# Interface mutations in a nanobody designed against Schistocerca fatty acid-binding protein 2-like

The target is fatty acid-binding protein 2-like from Schistocerca.

Target sequence: MVKQFSGKKYELDVASQENMDAFLEAAGIAEADRRKEILGHNMTIGVTVNGDEYTFSLEAAGRKFDTKCKLDEEFDETLWDTTTRSKYSVKGGDTVVHWSRYPDGKVITSETKYSADKALQTITLGDVVAKKTFKAK

Starting nanobody, numbered sequentially rather than by an antibody scheme: QVQLVESGGGLVQPGGSLRLSCAASGFTFSDYGMIWVRQAPGKGPEWIAYISDKGTIYRDDSTKGRFTISRDNAKNTLYLQMTSLKPEDTALYYCARFVRVPFAPPYRGPGTQVTVSS

Predicted structure:
């Protein structure tokens, strides 16, 4: 269950990223040098569970974000300067699903499968599917 | 190098109007959606309006239609026309490129200050 990993932190294995350059291009970053820079950045994720309240942590590019929500309820989520209509769900007991609709109507979905030593993430935008692995800290 | 520079801010009385500009360089402006954001003292960033590369506009309802985003691709310039300004509109206003990347900051300008006061 995701709850058993509450409070654990998982750090991106930069070398594990698959098809993330194509994802970043589809996501609106046309400059190859900028995509390469982003792909080299450190990143940390985690989940904290307190009753029915979930906190999804993201640390990236020098900023920390903690998103508090209930599962299966849509809400407005702001990361950086963009607000999406978002929803978090859990499937299979160990997989966090994040659905987000951007202002232009495009949807990004991610699935993060948590275990004691890893978090395996698949990110989808349209037909573009990318993957990355986070290692437990 | 990507550069965005805002201008047109200043001190204005309640009920007044301002037109903000955002001059873009170092990238193909017409290929990108653009966004206006404001940040009031002690608050986080607040999304105001988005305009796509095709000119489609999405706005946050909090401004009640008082703010209009537009673009002139021939001049590489983004605009925000603000009317019926209120003290709560006091903030640093900046433009940014719109991207769908939750783990990296968009390119954005340093902002222009808007102060609405009697």
């Amino acid at each position: 269950m995701v709850k058993q990993f509450s409070g654990k932190k998982y750090e991106l294995d930069v070398a594990s990223q698959e098809n993330m350059d194509a994802f970043l291009e589809a996501a609106g970053i046309a400059e190859a040098d900028r995509r390469k820079e982003i792909l080299g950045h450190n990143m940390t994720i985690g989940v904290t569970v307190n009753g029915d309240e979930y906190t999804f942590s993201l640390e990236a590019a020098g900023r920390k974000f903690d998103t508090k929500c209930k599962l299966d309820e849509e809400f407005d989520e702001t990361l950086w300067d963009t607000t999406t209509r978002s929803k978090y769900s859990v499937k299979g007991g160990d997989t966090v699903v994040h659905w987000s609709r951007y202002p232009d109507g495009k949807v990004i979905t991610s699935e993060t499968k948590y275990s004691a030593d890893k978090a395996l993430q698949t990110i989808t935008l349209g037909d573009v599917v990318a993957k990355k692995t986070f290692k437990a800290k | 190098q990507v550069q965005l520079v805002e201008s047109g801010g200043g001190l204005v009385q309640p009920g007044g109007s301002l037109r903000l500009s955002c001059a873009a360089s170092g990238f193909t402006f017409s290929d990108y959606g653009m966004i206006w954001v404001r940040q009031a003292p002690g608050k986080g960033p607040e999304w105001i309006a988005y305009i796509s590369d095709k000119g489609t506009i999405y706005r946050d309802d909090s401004t009640k239609g008082r703010f209009t985003i537009s673009r002139d691709n021939a001049k590489n310039t983004l605009y925000l026309q603000m009317t019926s300004l209120k003290p709560e509109d006091t903030a640093l206003y900046y433009c940014a490129r719109f991207v769908r990347v939750p783990f990296a900051p968009p390119y954005r300008g340093p902002g222009t200050q808007v102060t609405v006061s009697s």

All structures and outcomes described here are computed predictions of the binding interface, not measurements.

## CDR3 and its surroundings

The first variant carries p.Arg100Tyr in the binder's CDR3. The original arginine hydrogen-bonds to the backbone of target Ala26 and Ala27, lies against target Tyr102 and Lys106, and forms a salt bridge with target Asp104. Predicted binding parallels that of the starting design, which remains the current lead. Tyrosine keeps the backbone bond to target Ala27 and hydrogen-bonds to target Asp104. Losing the salt bridge may be offset by removing a positive charge near target Lys106.

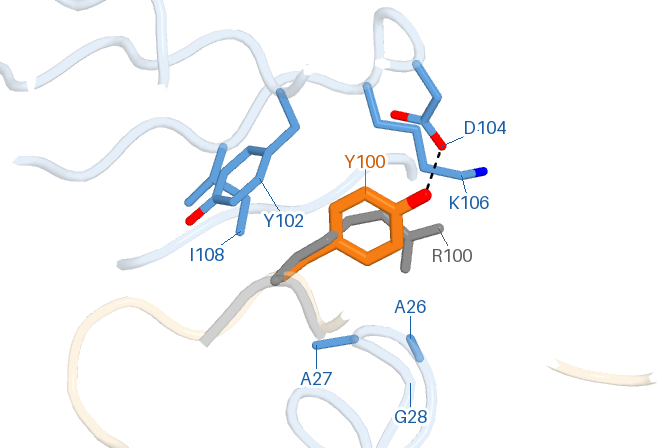
The p.Arg100Tyr site, with the old side chain in gray, the new one in orange, and target residues including Ala27, Asp104 and Lys106 in blue. Each close-up shows one of several predicted models, with close polar atoms joined by dashes; only those that persist from model to model count as bonds in the text.

In p.Phe27Met/p.Phe98Trp/p.Arg100Pro, the same arginine changes along with binder Phe27, which grazes target Glu31, and binder Phe98, which rests on target Tyr102, Pro103 and Asp104. By the model's reckoning, this variant is a far weaker binder than the current lead. No reliable binding arrangement emerges. Proline lacks a backbone NH and could distort the loop, but its effect cannot be separated from the others.

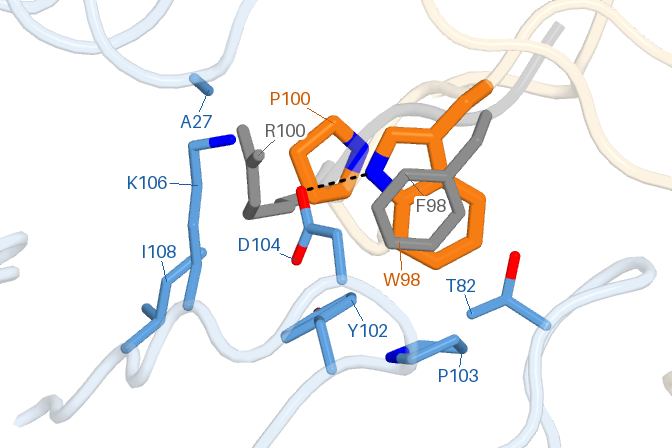
The p.Phe98Trp/p.Arg100Pro sites, with target Ala27, Tyr102, Pro103 and Asp104.

The p.Pro105Leu mutation replaces a CDR3 proline that sits against target Trp80 and hydrogen-bonds through its backbone to target Arg34. Against the current lead, it is predicted to leave the nanobody a poorer binder. Leucine preserves those contacts, but binder Phe103 loses target Met20 and Phe23, suggesting that the proline ring helps position its neighbors.

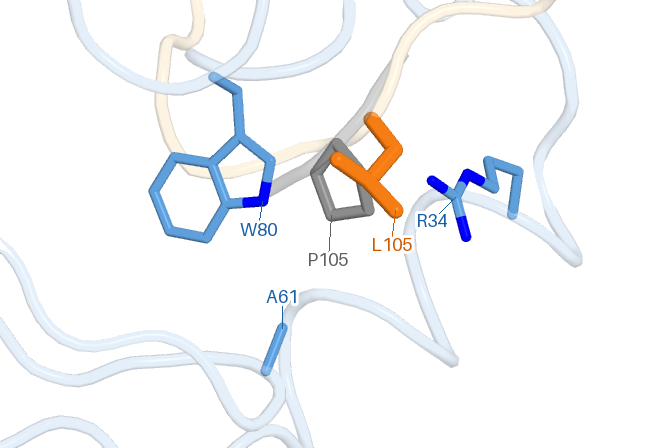
The p.Pro105Leu site among target Arg34, Ala61 and Trp80.

The p.Arg100Tyr/p.Pro102Ala/p.Pro106Glu variant revisits the arginine and replaces binder Pro102, whose backbone bonds to target Trp80, and binder Pro106, which contacts target Asp81. It is predicted to bind the target better and becomes the current lead. Binder Tyr100 makes the same contacts as before, binder Ala102 keeps the backbone bond and reaches target Leu79, and binder Glu106 only brushes target Arg34. Binder Pro105 also gains target Ala61. Since tyrosine alone is neutral, the gain probably involves one or both proline replacements, perhaps by letting the loop settle more comfortably.

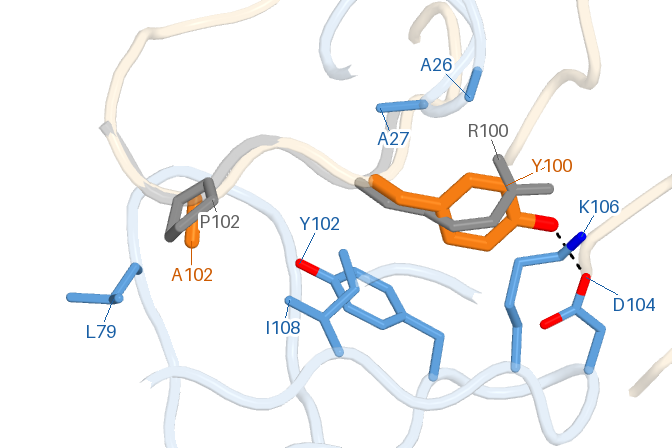
The p.Arg100Tyr/p.Pro102Ala sites, with target Ala27, Leu79, Tyr102 and Asp104.

Next, p.Val99Leu/p.Tyr100Val/p.Pro105Leu alters the binder's valine against target Gly28 and Ile29, its tyrosine beside target Ala27 and Asp104, and its proline against target Ala61 and Trp80. In predicted binding, the variant greatly underperforms the current lead. The model cannot place it with confidence, so contacts offer no explanation, although p.Pro105Leu is already unfavorable alone.

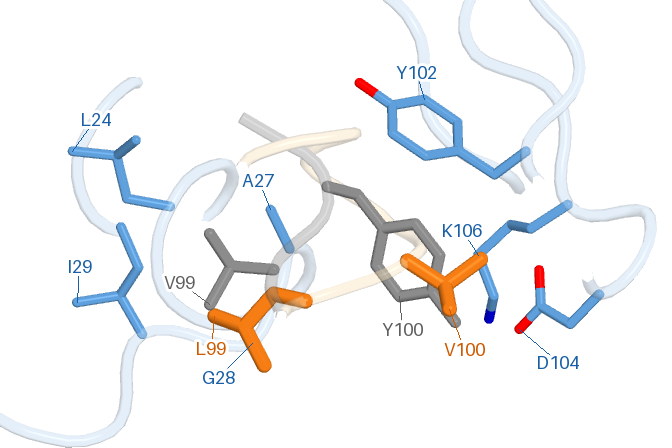
The p.Val99Leu/p.Tyr100Val sites laid onto the earlier design's pose, with target Ala27, Gly28, Ile29 and Asp104.

The p.Phe103Val mutation changes a CDR3 residue nestled among target Met20, Leu24, Ile38 and Met43. The model rates this variant a far weaker binder than the current lead. Valine reaches only target Ile38 and Met43, and neighboring loop contacts shift. Although hydrophobic, it is probably too short to fill this nonpolar pocket.

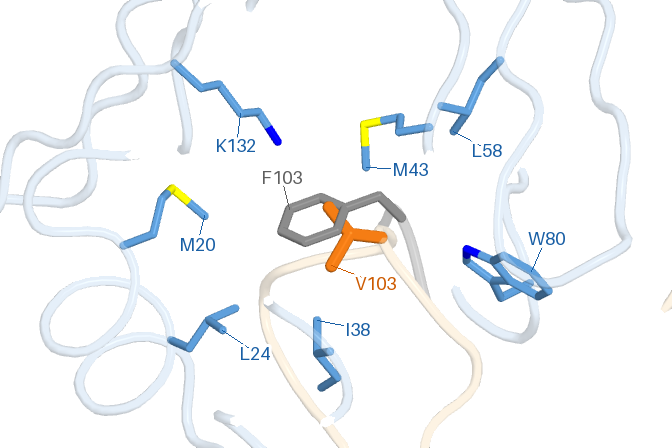
The p.Phe103Val site among target Met20, Leu24, Ile38 and Met43.

## Around target Pro103 and Asp104

In CDR2, p.Tyr50Val replaces a tyrosine that leans on target Asp104. It is predicted to make the nanobody a better binder, and this variant becomes the current lead. Valine instead meets target Pro103, a suitably nonpolar partner. Binder Phe98 regains target Asp104, while binder Pro45 in the framework reaches target Thr78 and Asp81. The smaller side chain may let this face of the nanobody sit closer.

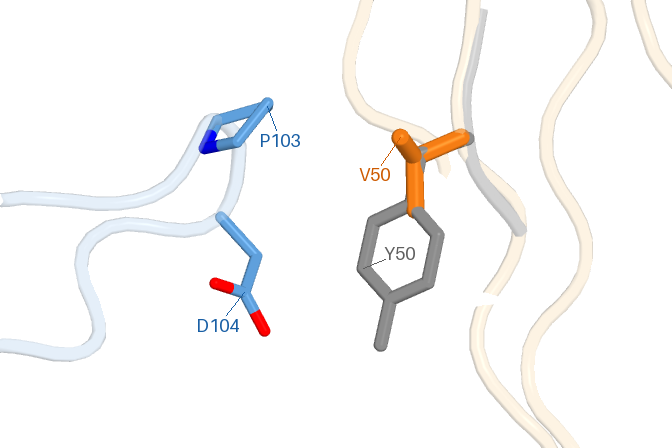
The p.Tyr50Val site beside target Pro103 and Asp104.

The p.Tyr100Arg mutation restores the starting residue where tyrosine contacts target Ala27, Tyr102, Asp104 and Lys106. The variant is predicted to bind far worse than the current lead. The nanobody adopts a different pose, with arginine hydrogen-bonding to target Thr84 and the backbone of target Glu77 and Thr82. Because the two residues perform alike in the starting design, the preference for tyrosine apparently depends on the other mutations carried forward.

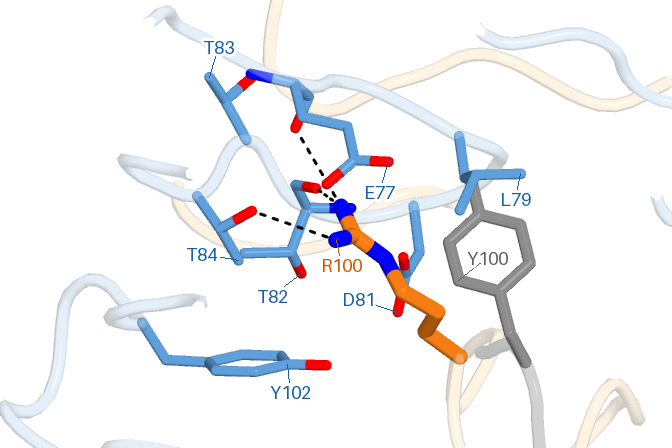
The p.Tyr100Arg site, with the old binder laid onto the new pose beside target Glu77, Leu79, Thr82 and Thr84.

## The CDR1 edge and the CDR3 tip

In CDR1, p.Phe27His replaces a ring that only skims target Glu31. Predicted binding parallels that of the current lead, which is retained. Histidine makes the same marginal contact, and binder Pro45 loses target Asp81 without evident cost. This peripheral position seems to tolerate a more polar ring.

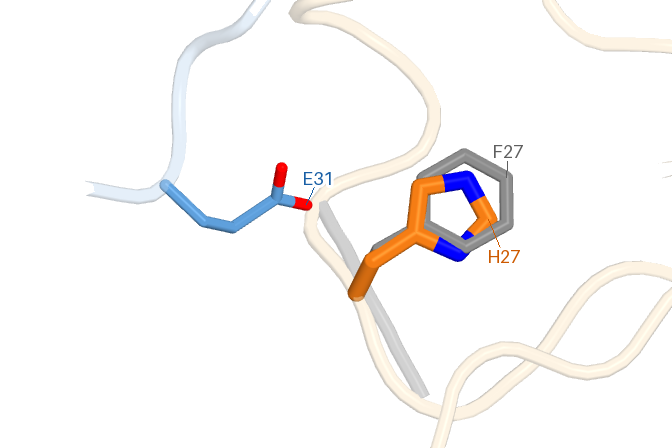
The p.Phe27His site near target Glu31.

The p.Ala102Leu/p.Ala104Val/p.Pro105Leu variant changes binder residues that contact, respectively, target Trp80, target Ile38, and target Arg34, Ala61 and Trp80. By the model's reckoning, it is a much weaker binder than the current lead. Binder Leu102 adds target Leu79 and Tyr102, and binder Val104 adds target Ile29. However, binder Val101 loses target Ile29 and binder Phe103 loses target Ile38. The added bulk may displace existing packing, though the proline replacement could account for much of the loss.

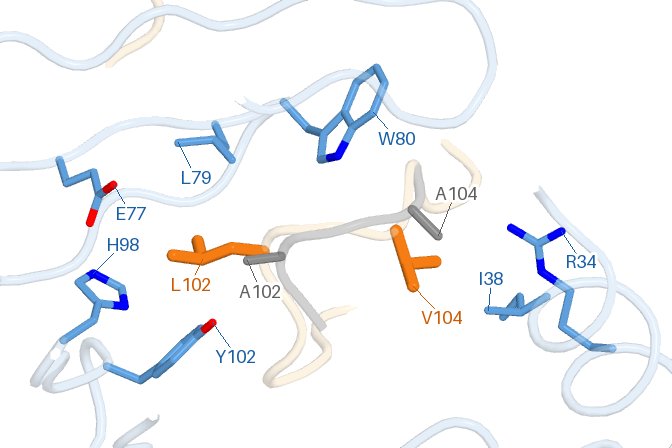
The p.Ala102Leu/p.Ala104Val sites, with target Ile38, Leu79, Trp80 and Tyr102.

In p.Phe103Trp/p.Glu106Val/p.Tyr107Gln, the binder's pocket-filling phenylalanine changes together with residues that lightly touch target Ile29 and Arg34. Against the current lead, the combination is predicted to give a poorer binder. Tryptophan keeps the pocket contacts apart from target Phe23, valine meets target Asp81, and glutamine stays marginal. The backbone bond of binder Ala102 moves from target Trp80 to target Tyr102. These shifts do not single out a cause.

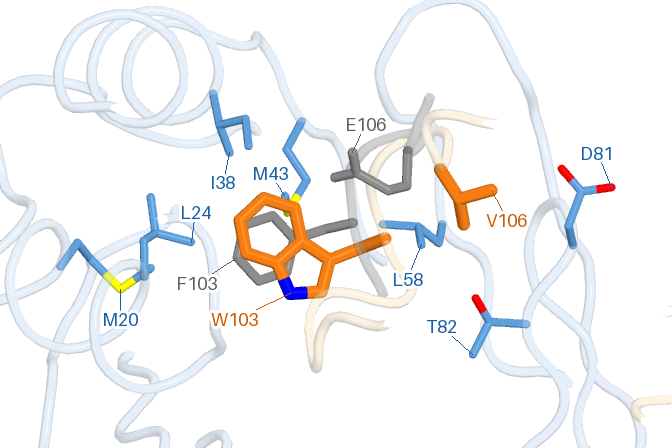
The p.Phe103Trp/p.Glu106Val sites, with target Met20, Leu24, Ile38, Met43 and Asp81.

Alone, p.Phe103Trp enlarges the ring that contacts target Met20, Phe23, Leu24, Ile38 and Met43. The variant is predicted to bind about as well as the current lead and is not carried forward. Tryptophan gives up target Leu24 and Ile38 but reaches target Ile123, so the pocket appears to accept either large aromatic. The preceding loss therefore probably involves the mutations at binder positions 106 or 107, alone or together with tryptophan.

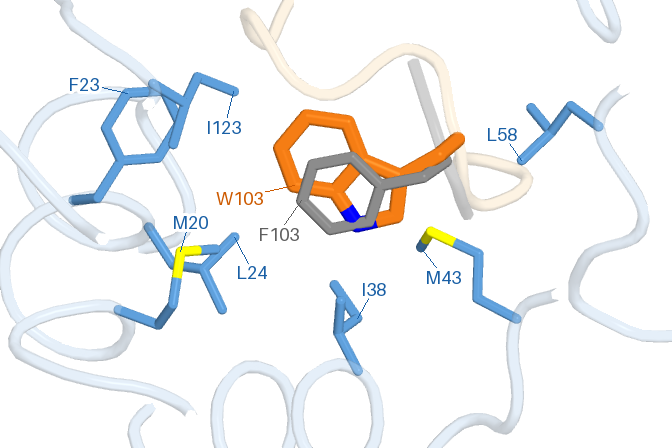
The p.Phe103Trp site among target Met20, Phe23, Met43 and Ile123.

## The pocket and its flanking contacts

The p.Tyr32Trp/p.Phe98Arg/p.Glu106Asp variant alters the binder's CDR1 tyrosine hydrogen-bonded to target Ala30 and Glu31, its phenylalanine on target Tyr102, Pro103 and Asp104, and its glutamate grazing target Ile29. In modelled binding, it underperforms the current lead. Tryptophan spreads over target Gly28 to Glu31 without the hydrogen bonds, while arginine and aspartate make only glancing contact. Lost polar bonds and lost aromatic packing may both contribute.

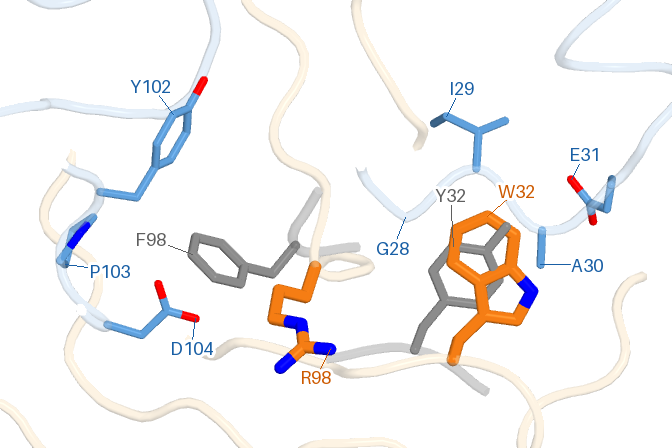
The p.Tyr32Trp/p.Phe98Arg sites, with target Gly28 to Glu31 and Tyr102 to Asp104.

The p.Pro105Leu mutation returns alone, now in a lead whose proline contacts target Ala61 as well as target Arg34 and Trp80. The model rates the variant a far weaker binder than the current lead. Leucine keeps these contacts and adds target Arg63, yet binder Phe103 again loses target Met20. Loop shape seems to matter more here than extra local packing.

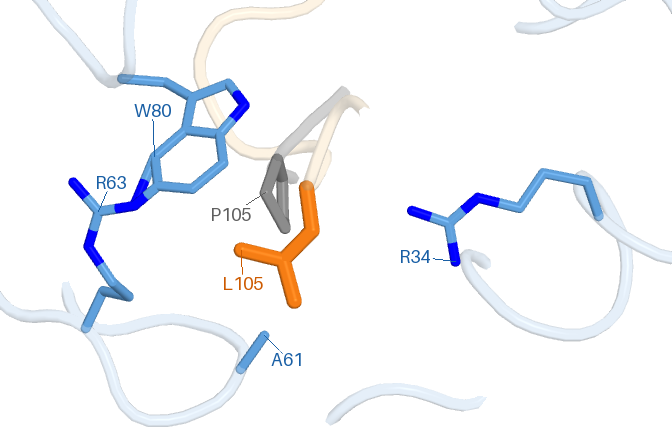
The p.Pro105Leu site among target Arg34, Ala61, Arg63 and Trp80.

With p.Phe98Ala/p.Val99Glu/p.Pro105Asp, the binder changes where it meets target Tyr102 to Asp104, target Gly28 and Ile29, and target Ala61 and Trp80. The result is predicted to be a far poorer binder than the current lead. No dependable pose is found. Removing a ring while placing acids at largely nonpolar contacts is a plausible cause, but no mutation is isolated.

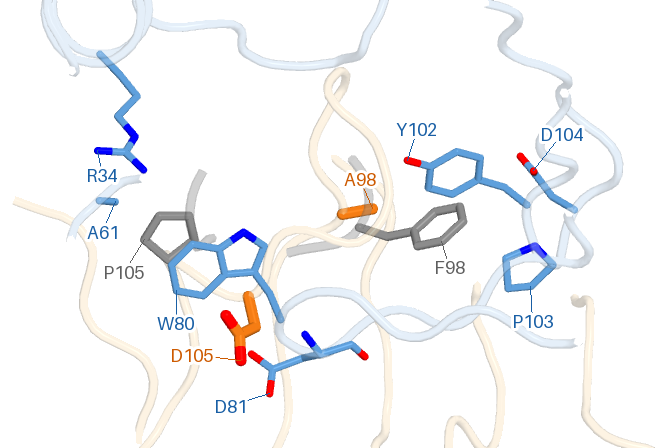
The p.Phe98Ala/p.Pro105Asp sites laid onto the earlier design's pose, with target Ala61, Trp80, Tyr102 and Pro103.

The p.Pro105Gly mutation removes the side chain lying against target Ala61 and Trp80. The variant is expected to bind far worse than the current lead. Glycine retains the backbone bond to target Arg34 but none of the packing. With both larger and smaller replacements disfavored, proline probably supplies a useful combination of rigidity and compact nonpolar surface.

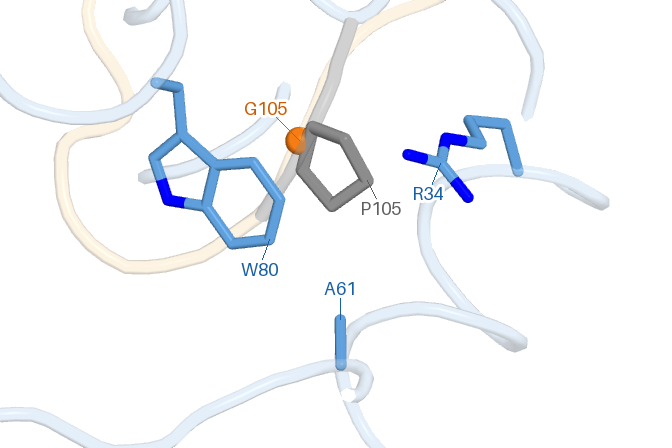
The p.Pro105Gly site among target Arg34, Ala61 and Trp80.

Back in CDR1, p.Phe27Lys replaces the ring that brushes target Glu31. In predicted binding, the variant falls far short of the current lead. Lysine makes no consistent target contact, and binder Tyr32 loses its hydrogen bonds to target Ala30 and Glu31. Since histidine is tolerated, a ring here may brace CDR1 in a way that a flexible, charged chain cannot.

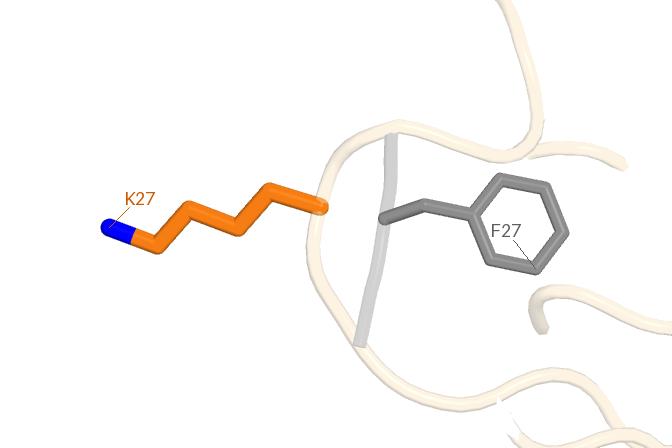
The p.Phe27Lys site, with the old binder laid onto the new pose and no target residue near enough to draw.

The p.Phe98Tyr/p.Val99Trp/p.Phe103Met variant changes the binder residues resting on target Tyr102 to Asp104, on target Gly28 and Ile29, and in the hydrophobic pocket. By the model's reckoning, it is a far weaker binder than the current lead. Its placement is too uncertain for contacts to explain the loss. Tryptophan may crowd a site suited to valine, and methionine may fill the pocket less well than a ring.

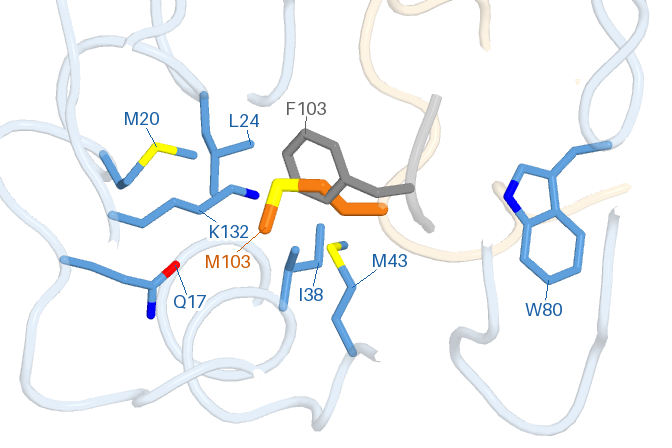
The p.Phe103Met site among target Met20, Leu24, Ile38 and Met43.

## The interface as a whole

The best design overall carries p.Tyr50Val/p.Arg100Tyr/p.Pro102Ala/p.Pro106Glu. It is predicted to bind far better than the starting nanobody, and its interface is modelled with confidence.

Final sequence: QVQLVESGGGLVQPGGSLRLSCAASGFTFSDYGMIWVRQAPGKGPEWIAVISDKGTIYRDDSTKGRFTISRDNAKNTLYLQMTSLKPEDTALYYCARFVYVAFAPEYRGPGTQVTVSS

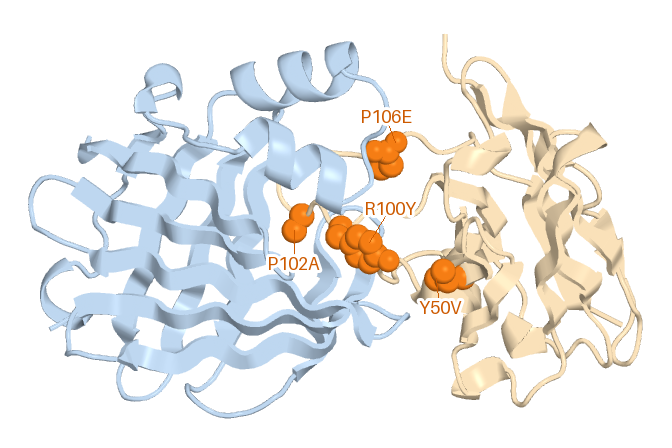
The whole final complex, with the target in pale blue, the binder in pale orange, and side chains that differ from the start as orange spheres.

The predictions favor a binder whose CDR3 places a large aromatic at position 103, phenylalanine or tryptophan, in the pocket formed by target Met20, Phe23, Leu24, Ile38 and Met43. They also favor binder Pro105 against target Ala61 and Trp80 and, in the final background, binder Tyr100 between target Ala27 and Asp104. Binder Phe98 on target Tyr102 and Pro103, Val99 on target Ile29, and the binder's Ala102, Ala104 and Glu106 belong to the preferred loop, although their support comes only from combined mutations.

Outside CDR3, the predictions favor compact, nonpolar valine at binder position 50, facing target Pro103, and a ring at binder position 27. Polar contacts flank the core: binder Tyr32 and Arg97 engage target Glu31, while binder Tyr94 and Arg108 engage target Asp81. On the binder, the predictions argue against shrinking Phe103, replacing Pro105, putting lysine at position 27, or restoring Arg100 in the final background. Every combination that alters binder Phe98 or Val99 is also disfavored, and added bulk is not predicted to help where it displaces existing packing.